The target was a bacterial monooxygenase. Its binding site centred on a largely nonpolar patch formed by helical segments and an adjoining loop.

Target sequence: MSKQILQVNFKMKITGAQYKQTYEPVAGVLAAVPGLVWKVWIVNDQEHEAGGIYLFDSEASMKAFMGGEIVASVMANSDLSDFSVKTFGIIEDLSAVTRGPVKSALNIAV

The starting design was a helical minibinder of 76 residues: SNSDEEEERRDRLRRLRNQLNDALAARAEVRRELRAARAEGGEEMAERIRLLAVGARVLTGAIRATRREIRRLEAQ

Predicted starting complex, target first:
Amino acid sequence: MSKQILQVNFKMKITGAQYKQTYEPVAGVLAAVPGLVWKVWIVNDQEHEAGGIYLFDSEASMKAFMGGEIVASVMANSDLSDFSVKTFGIIEDLSAVTRGPVKSALNIAV
Amino acid sequence: SNSDEEEERRDRLRRLRNQLNDALAARAEVRRELRAARAEGGEEMAERIRLLAVGARVLTGAIRATRREIRRLEAQ
């Protein structure tokens, strides 16, 4: 299995809007991280929870990101806690049936 | 076949070159934002400066790794 999903959740002492404002500078950086195909930023203000769903093109690129400085800086932020980090392979046949966006290099075009 | 392998190599080089260009552009933007945050100064800019500095380092590492892989494929 070459492609990987990284699923991250955590609790936060701040609002989703404050979380977004704090990490907005990182979004452009993530867009250029090698092997990151896409990230969906997720938030639940009612539960004081945020996180991300990431598609990586390989286990190697995912592991490099997980061991990198961006993840380290997030985990060091005292406003965030209770980190849940899980990795998954992809059931590609079933994902294709439901049009899961697991193909690399797709640009969403009009 | 050998033509299939050459097509795959060309596709990978194309993707790596695009990736390199994106990383260079992203780092230039991060560096511009970092200079602006430092010029504004103050305690409220400290966290922004820290995150931008991390971003610049990550992108520099990514650029180096991408250039290395491009050189490797071009030498084949």

Its second helix made most of the contacts, laying nonpolar side chains against target residues that included Y23, P25, V29 and I70, while binder R57 formed a salt bridge with target E69. All structures and binding effects described here were computed rather than measured, and may be mistaken.

## A62I

Binder A62, on the second helix, rested against target P34. According to the prediction, A62I made the binder worse at holding the target. The isoleucine lay against target V26, V29 and I70, with the binder in a different pose. Its branched side chain may have been awkward to fit in the original arrangement.

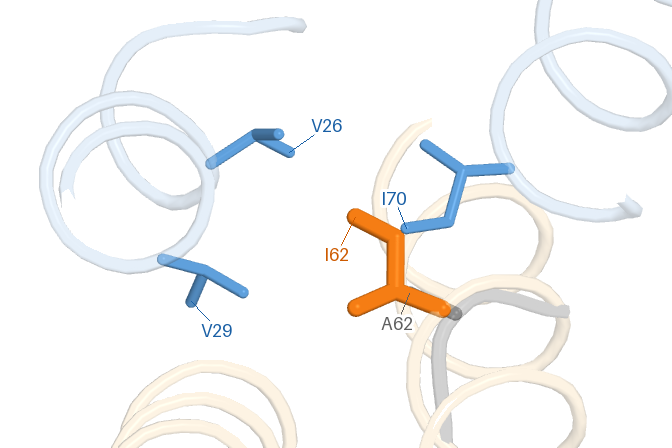
A62I beside target V26, V29 and I70, with the old binder laid onto the new pose, the old side chain gray, the new one orange and target residues blue. Dashes in these pictures mark polar contacts in a single prediction; the text goes by what most predictions agree on, which may be fewer bonds.

## Q19Y/R50A

Binder Q19, on the first helix, touched target P34, and R50, on the second, grazed target S73. The Q19Y/R50A variant, as modelled, probably bound far worse than the start. It could not be placed reliably on the target, so no contacts explained the loss, and neither mutation could be blamed alone.

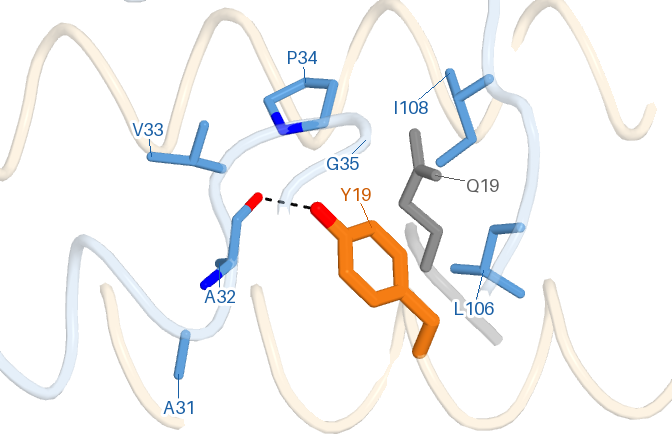
Q19Y near target A32, P34, L106 and I108.

## L52Q

Binder L52, on the second helix, lay against target P25. L52Q was expected to weaken the complex greatly. No dependable binding arrangement emerged. A proline ring offers a nonpolar face, which presumably suited leucine much better than an amide in need of hydrogen-bond partners.

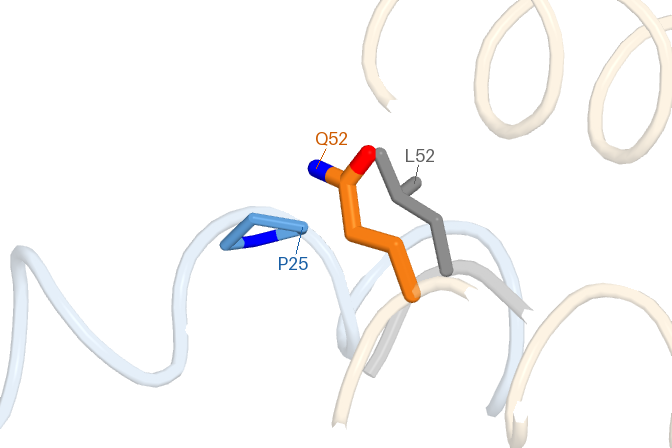
L52Q beside target P25.

## A26L

Binder A26, on the first helix, only brushed target G28 and A32. According to the prediction, the A26L variant bound worse than the start, which remained the best design so far. The leucine did settle against target G28, so the contacts gave no clear reason, though the space may have suited a smaller residue.

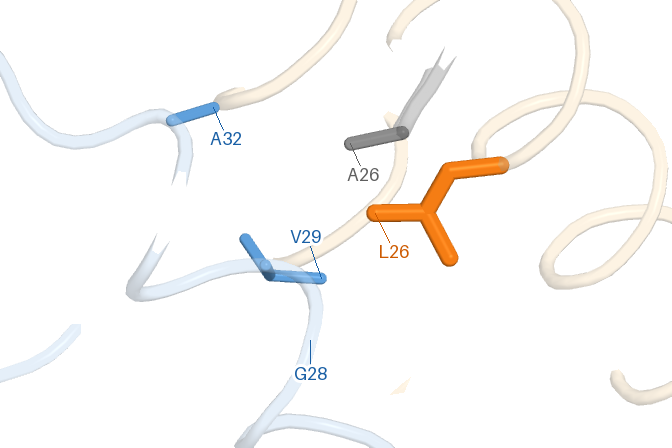
A26L near target G28, V29 and A32.

## Q19E

Q19E put a negative charge on the binder side chain that touched target P34. In predicted binding, the variant was likely on par with the start, and it was not kept. The glutamate held no lasting contact with the target, suggesting that the glutamine's contact had contributed little.

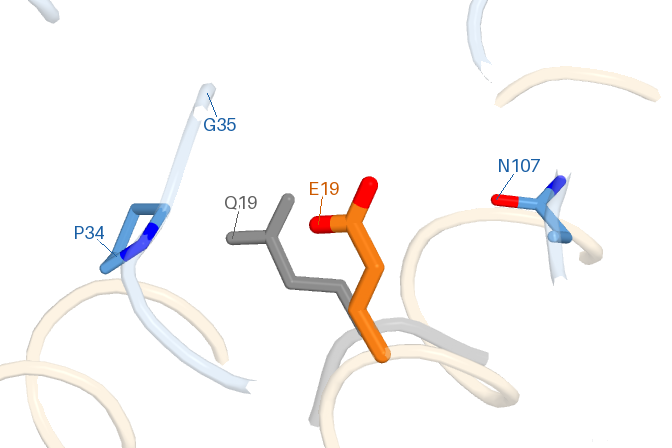
Q19E near target P34, G35 and N107.

## V58F

Binder V58, on the second helix, touched target I70. Under V58F, predicted binding improved, and the variant became the best design so far. The phenylalanine reached target V29, A32 and V33 as well as I70, probably filling a nonpolar space that valine could not span. The pose also shifted: binder A26 met target G28, binder E33 met target P25, and binder E47 hydrogen-bonded to the backbone of target S78. Binder L51 and A62 drew away from target T22 and P34, respectively.

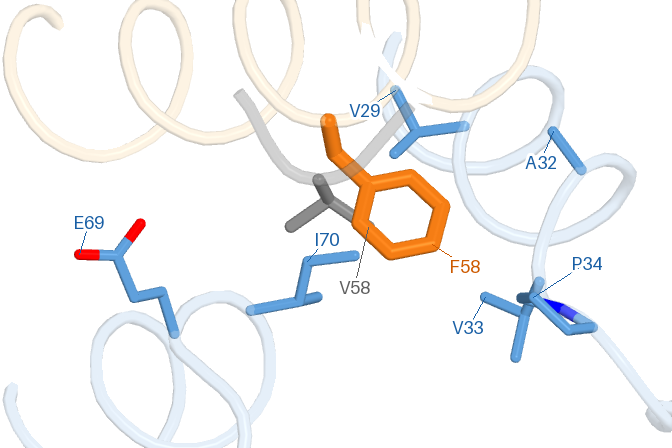
V58F among target V29, A32, V33 and I70.

## L13M/F58S

Binder L13, on the first helix, had no regular partner on the target, whereas F58 covered the patch between target V29 and I70. According to the prediction, L13M/F58S made the binder far worse at holding the target. The serine touched only target I70, the methionine stayed unengaged, and the pose shifted. Replacing the ring with a small polar group was the likelier cause, although the mutations were not tested separately.

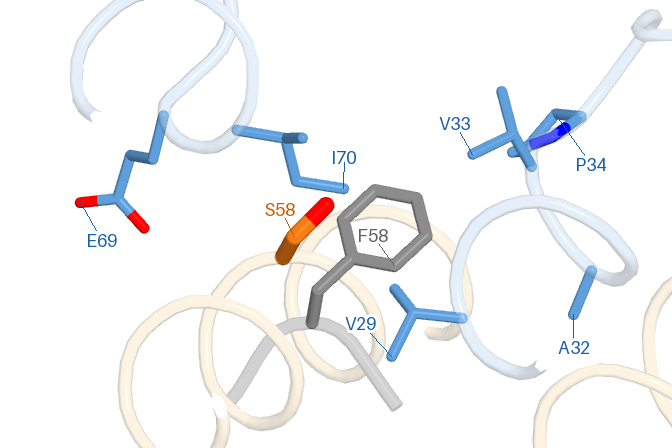
F58S among target V29, A32, V33 and I70.

## L51T/F58V

Binder L51, on the second helix, sat against target Y23 and V26, and F58 against target V29, A32, V33 and I70. By computation, the L51T/F58V variant probably bound far worse than the best design so far. The threonine kept only Y23, and the valine only V29 and I70. Both mutations reduced nonpolar coverage, and new contacts elsewhere apparently did not compensate.

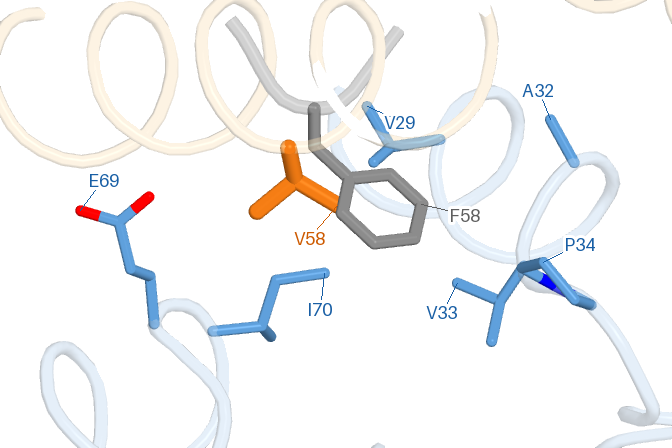
F58V among target V29, A32, V33 and I70.

## A62R

In the design carrying F58, binder A62 only just reached target A32. A62R was expected to strengthen the complex, and it was carried forward. The arginine lay against target A32 and P34, with no salt bridge. Its long, flexible stem could plausibly follow this surface in a way that the branched isoleucine, tried in the starting design, could not.

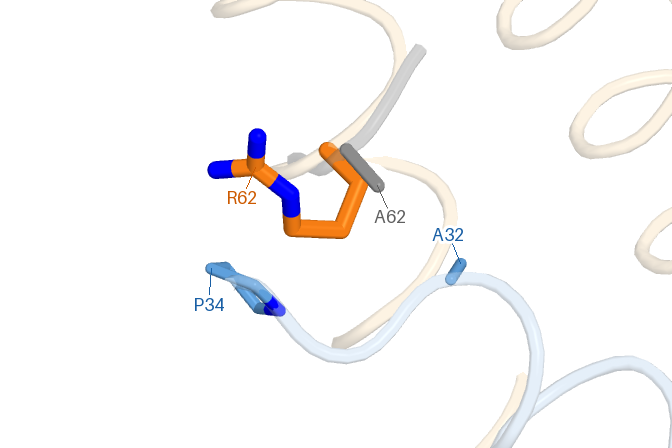
A62R beside target A32 and P34.

## R15I/E47Y

Binder R15, on the first helix, had no persistent target contact, while E47, on the second, hydrogen-bonded to the side chain and backbone of target S78. With R15I/E47Y, the prediction was for a likely better binder than the best design so far, and both mutations were kept.

The tyrosine lay against target S73 and N77 and hydrogen-bonded to target Y23 and the S73 backbone. The isoleucine met L106, N107 and I108 in the target's C-terminal tail. Binder R12 and L16 also gathered around I108, and binder Q19 bonded to its backbone, while binder E33 and R48 lost contacts with target P25 and T22. Either newly engaged region, or both, could have supplied the gain.

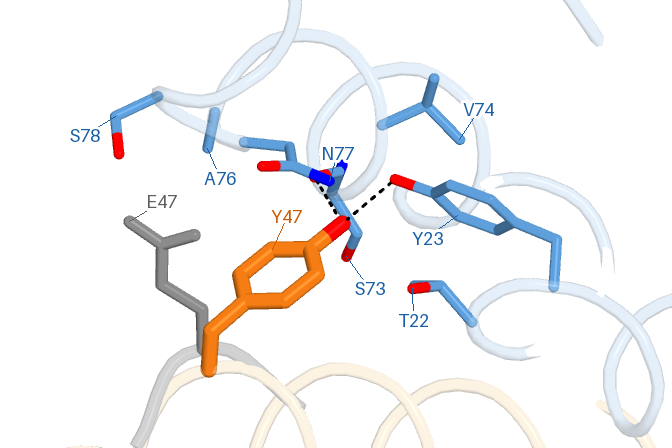
E47Y near target Y23, S73, N77 and S78.

## E7Q/Q19K

Binder E7, on the first helix, did not engage the target, while Q19 now touched target N107 and I108 and bonded to the I108 backbone. Under E7Q/Q19K, predicted binding was preserved, and the best design so far stayed as it was. Neither new residue held a contact, and binder R12, I15 and L16 all let go of target I108. The contacts around I108 therefore seemed dispensable.

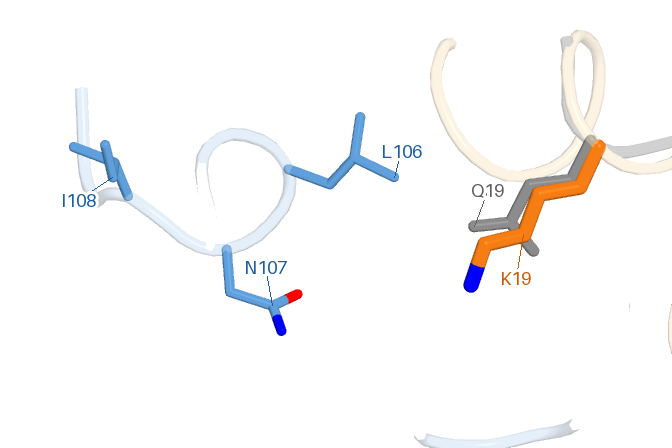
Q19K near target L106, N107 and I108.

## Y47F

Y47F removed the hydroxyl from the binder tyrosine that bonded to target Y23 and the backbone of target S73. According to the prediction, this made the binder worse at holding the target. The phenylalanine touched only target N77. Because the two side chains differ only by that hydroxyl, its hydrogen bonds probably helped to anchor the ring.

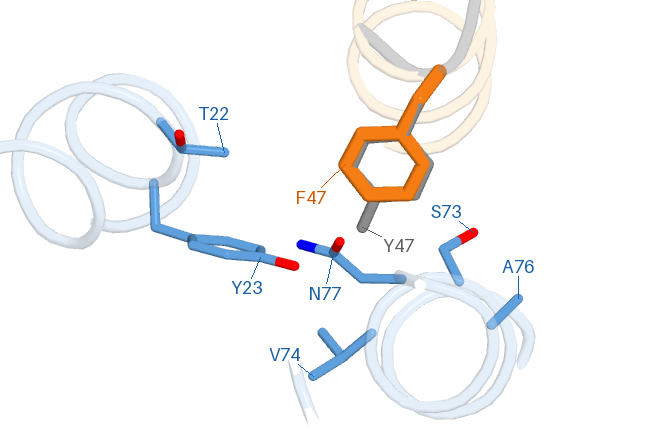
Y47F near target Y23, S73 and N77.

## R62A

Binder R62 lay along target A32 and P34 and by now also hydrogen-bonded to the backbone of target V110. According to the prediction, the R62A variant bound worse than the best design so far. The alanine scarcely reached target A32, and the first helix lost its packing against target I108. The reversal agreed with A62R, again suggesting that arginine's reach was useful.

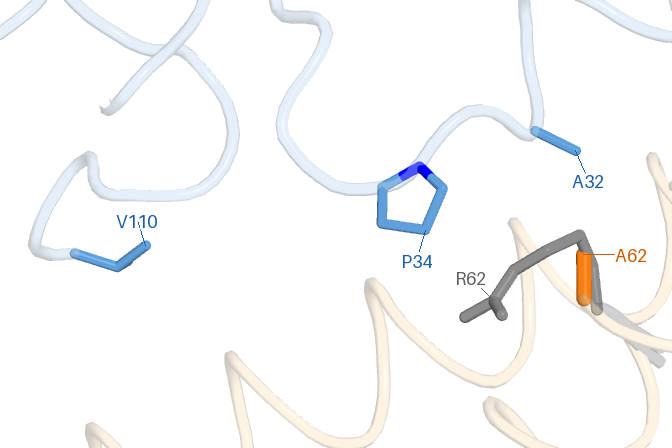
R62A near target A32, P34 and V110.

## I15L

Binder I15 touched target L106, N107 and I108. With I15L, modelled binding was likely on par with the best design so far, and isoleucine was retained. The leucine touched only target I108, so the exact shape of this nonpolar side chain appeared to matter little.

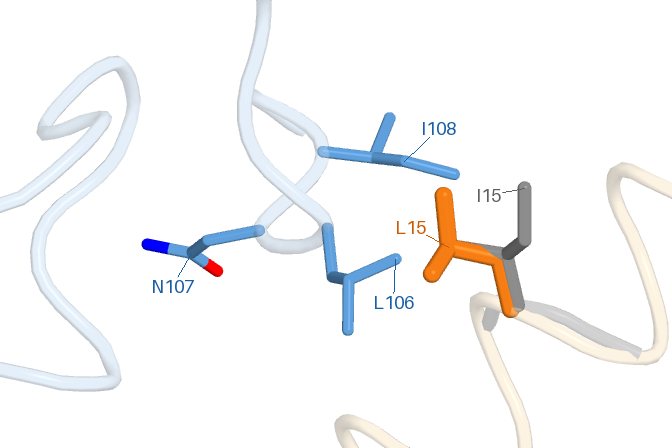
I15L beside target L106, N107 and I108.

## L51R

Binder L51 was seated against target Y23 and V26. Under L51R, predicted binding was severely impaired. The variant had no trustworthy position on the target. Burying a charged group against an aromatic ring and a valine, without a countercharge, was probably too costly, in keeping with the poor showing of the variant that carried the polar T51.

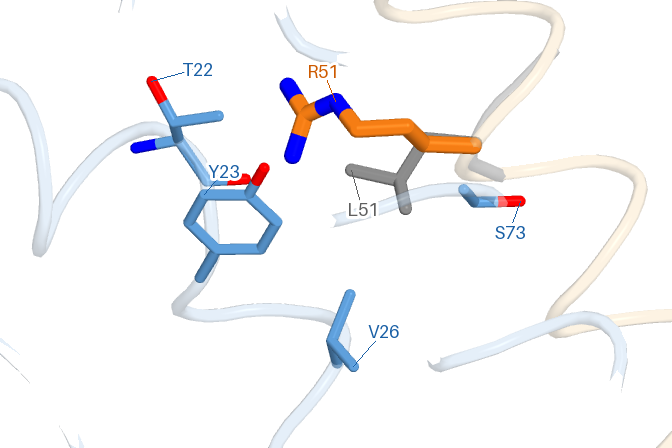
L51R, laid onto the earlier design's pose, near target T22, Y23, V26 and S73.

## L59F

Binder L59, next to F58, touched target V29. L59F was expected to weaken the complex greatly. The phenylalanine still met V29, and binder Y47 and F58 even gained contacts, while the first helix lost its packing against target I108. That same loss had been tolerated in E7Q/Q19K, so the contacts did not explain the result. The ring may simply have been too bulky here.

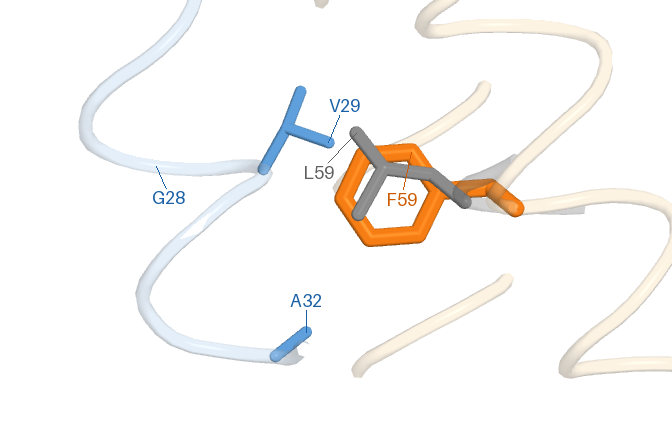
L59F near target G28, V29 and A32.

## R62W

R62W placed a broad, rigid ring where the binder's arginine had reached target A32, P34 and V110. The prediction marked it as likely a much poorer binder than the best design so far. The tryptophan touched target A32 and bonded to its backbone, but missed P34 and V110, and the packing against target I108 was again lost. Taken with alanine and isoleucine, this suggested that the position rewarded flexible length more than bulk.

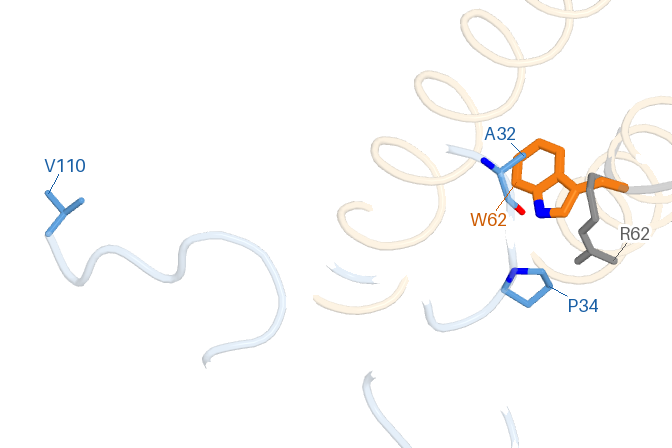
R62W near target A32, P34 and V110.

## The best design and the target's preferences

The best design overall carried R15I/E47Y/V58F/A62R. It was predicted to bind far better than the start, with a confidently modelled interface.

Final sequence: SNSDEEEERRDRLRILRNQLNDALAARAEVRRELRAARAEGGEEMAYRIRLLAVGARFLTGRIRATRREIRRLEAQ

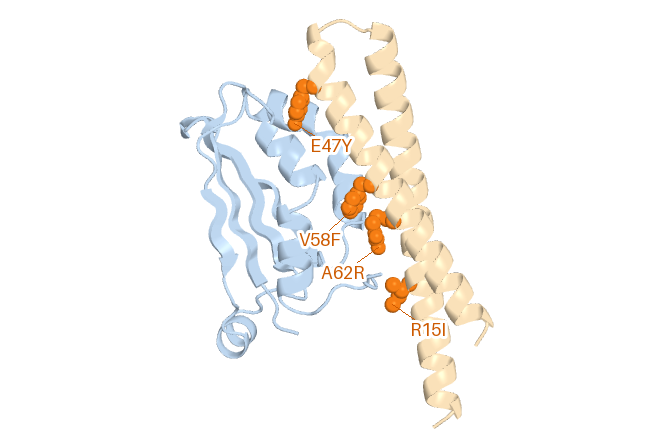
The whole final complex, with the target pale blue, the binder pale orange and the side chains that differ from the start as orange spheres.

The predictions favored a nonpolar core on the binder's second helix: phenylalanine at 58 spanning target V29, A32, V33 and I70, with leucines at 51 against target Y23 and V26, at 52 against P25, and at 59 against V29. Binder V54 and the salt bridge from binder R57 to target E69 were present at both start and finish but were never tested.

At the ends of this core, the predictions favored side chains that could both pack and hydrogen-bond: tyrosine at binder position 47, facing target Y23 and S73, and arginine at 62, reaching target A32, P34 and V110. Opposite the target's tail the binder had more freedom, accepting isoleucine or leucine at 15 and several polar residues at 19.

The changes to avoid, by these predictions, were polar or charged residues at binder positions 51 and 52, small ones at 58, and loss of the hydroxyl at 47. Added nonpolar bulk appeared to help only where there was space to fill, since leucine at 26, phenylalanine at 59, and isoleucine or tryptophan at 62 all lowered predicted binding.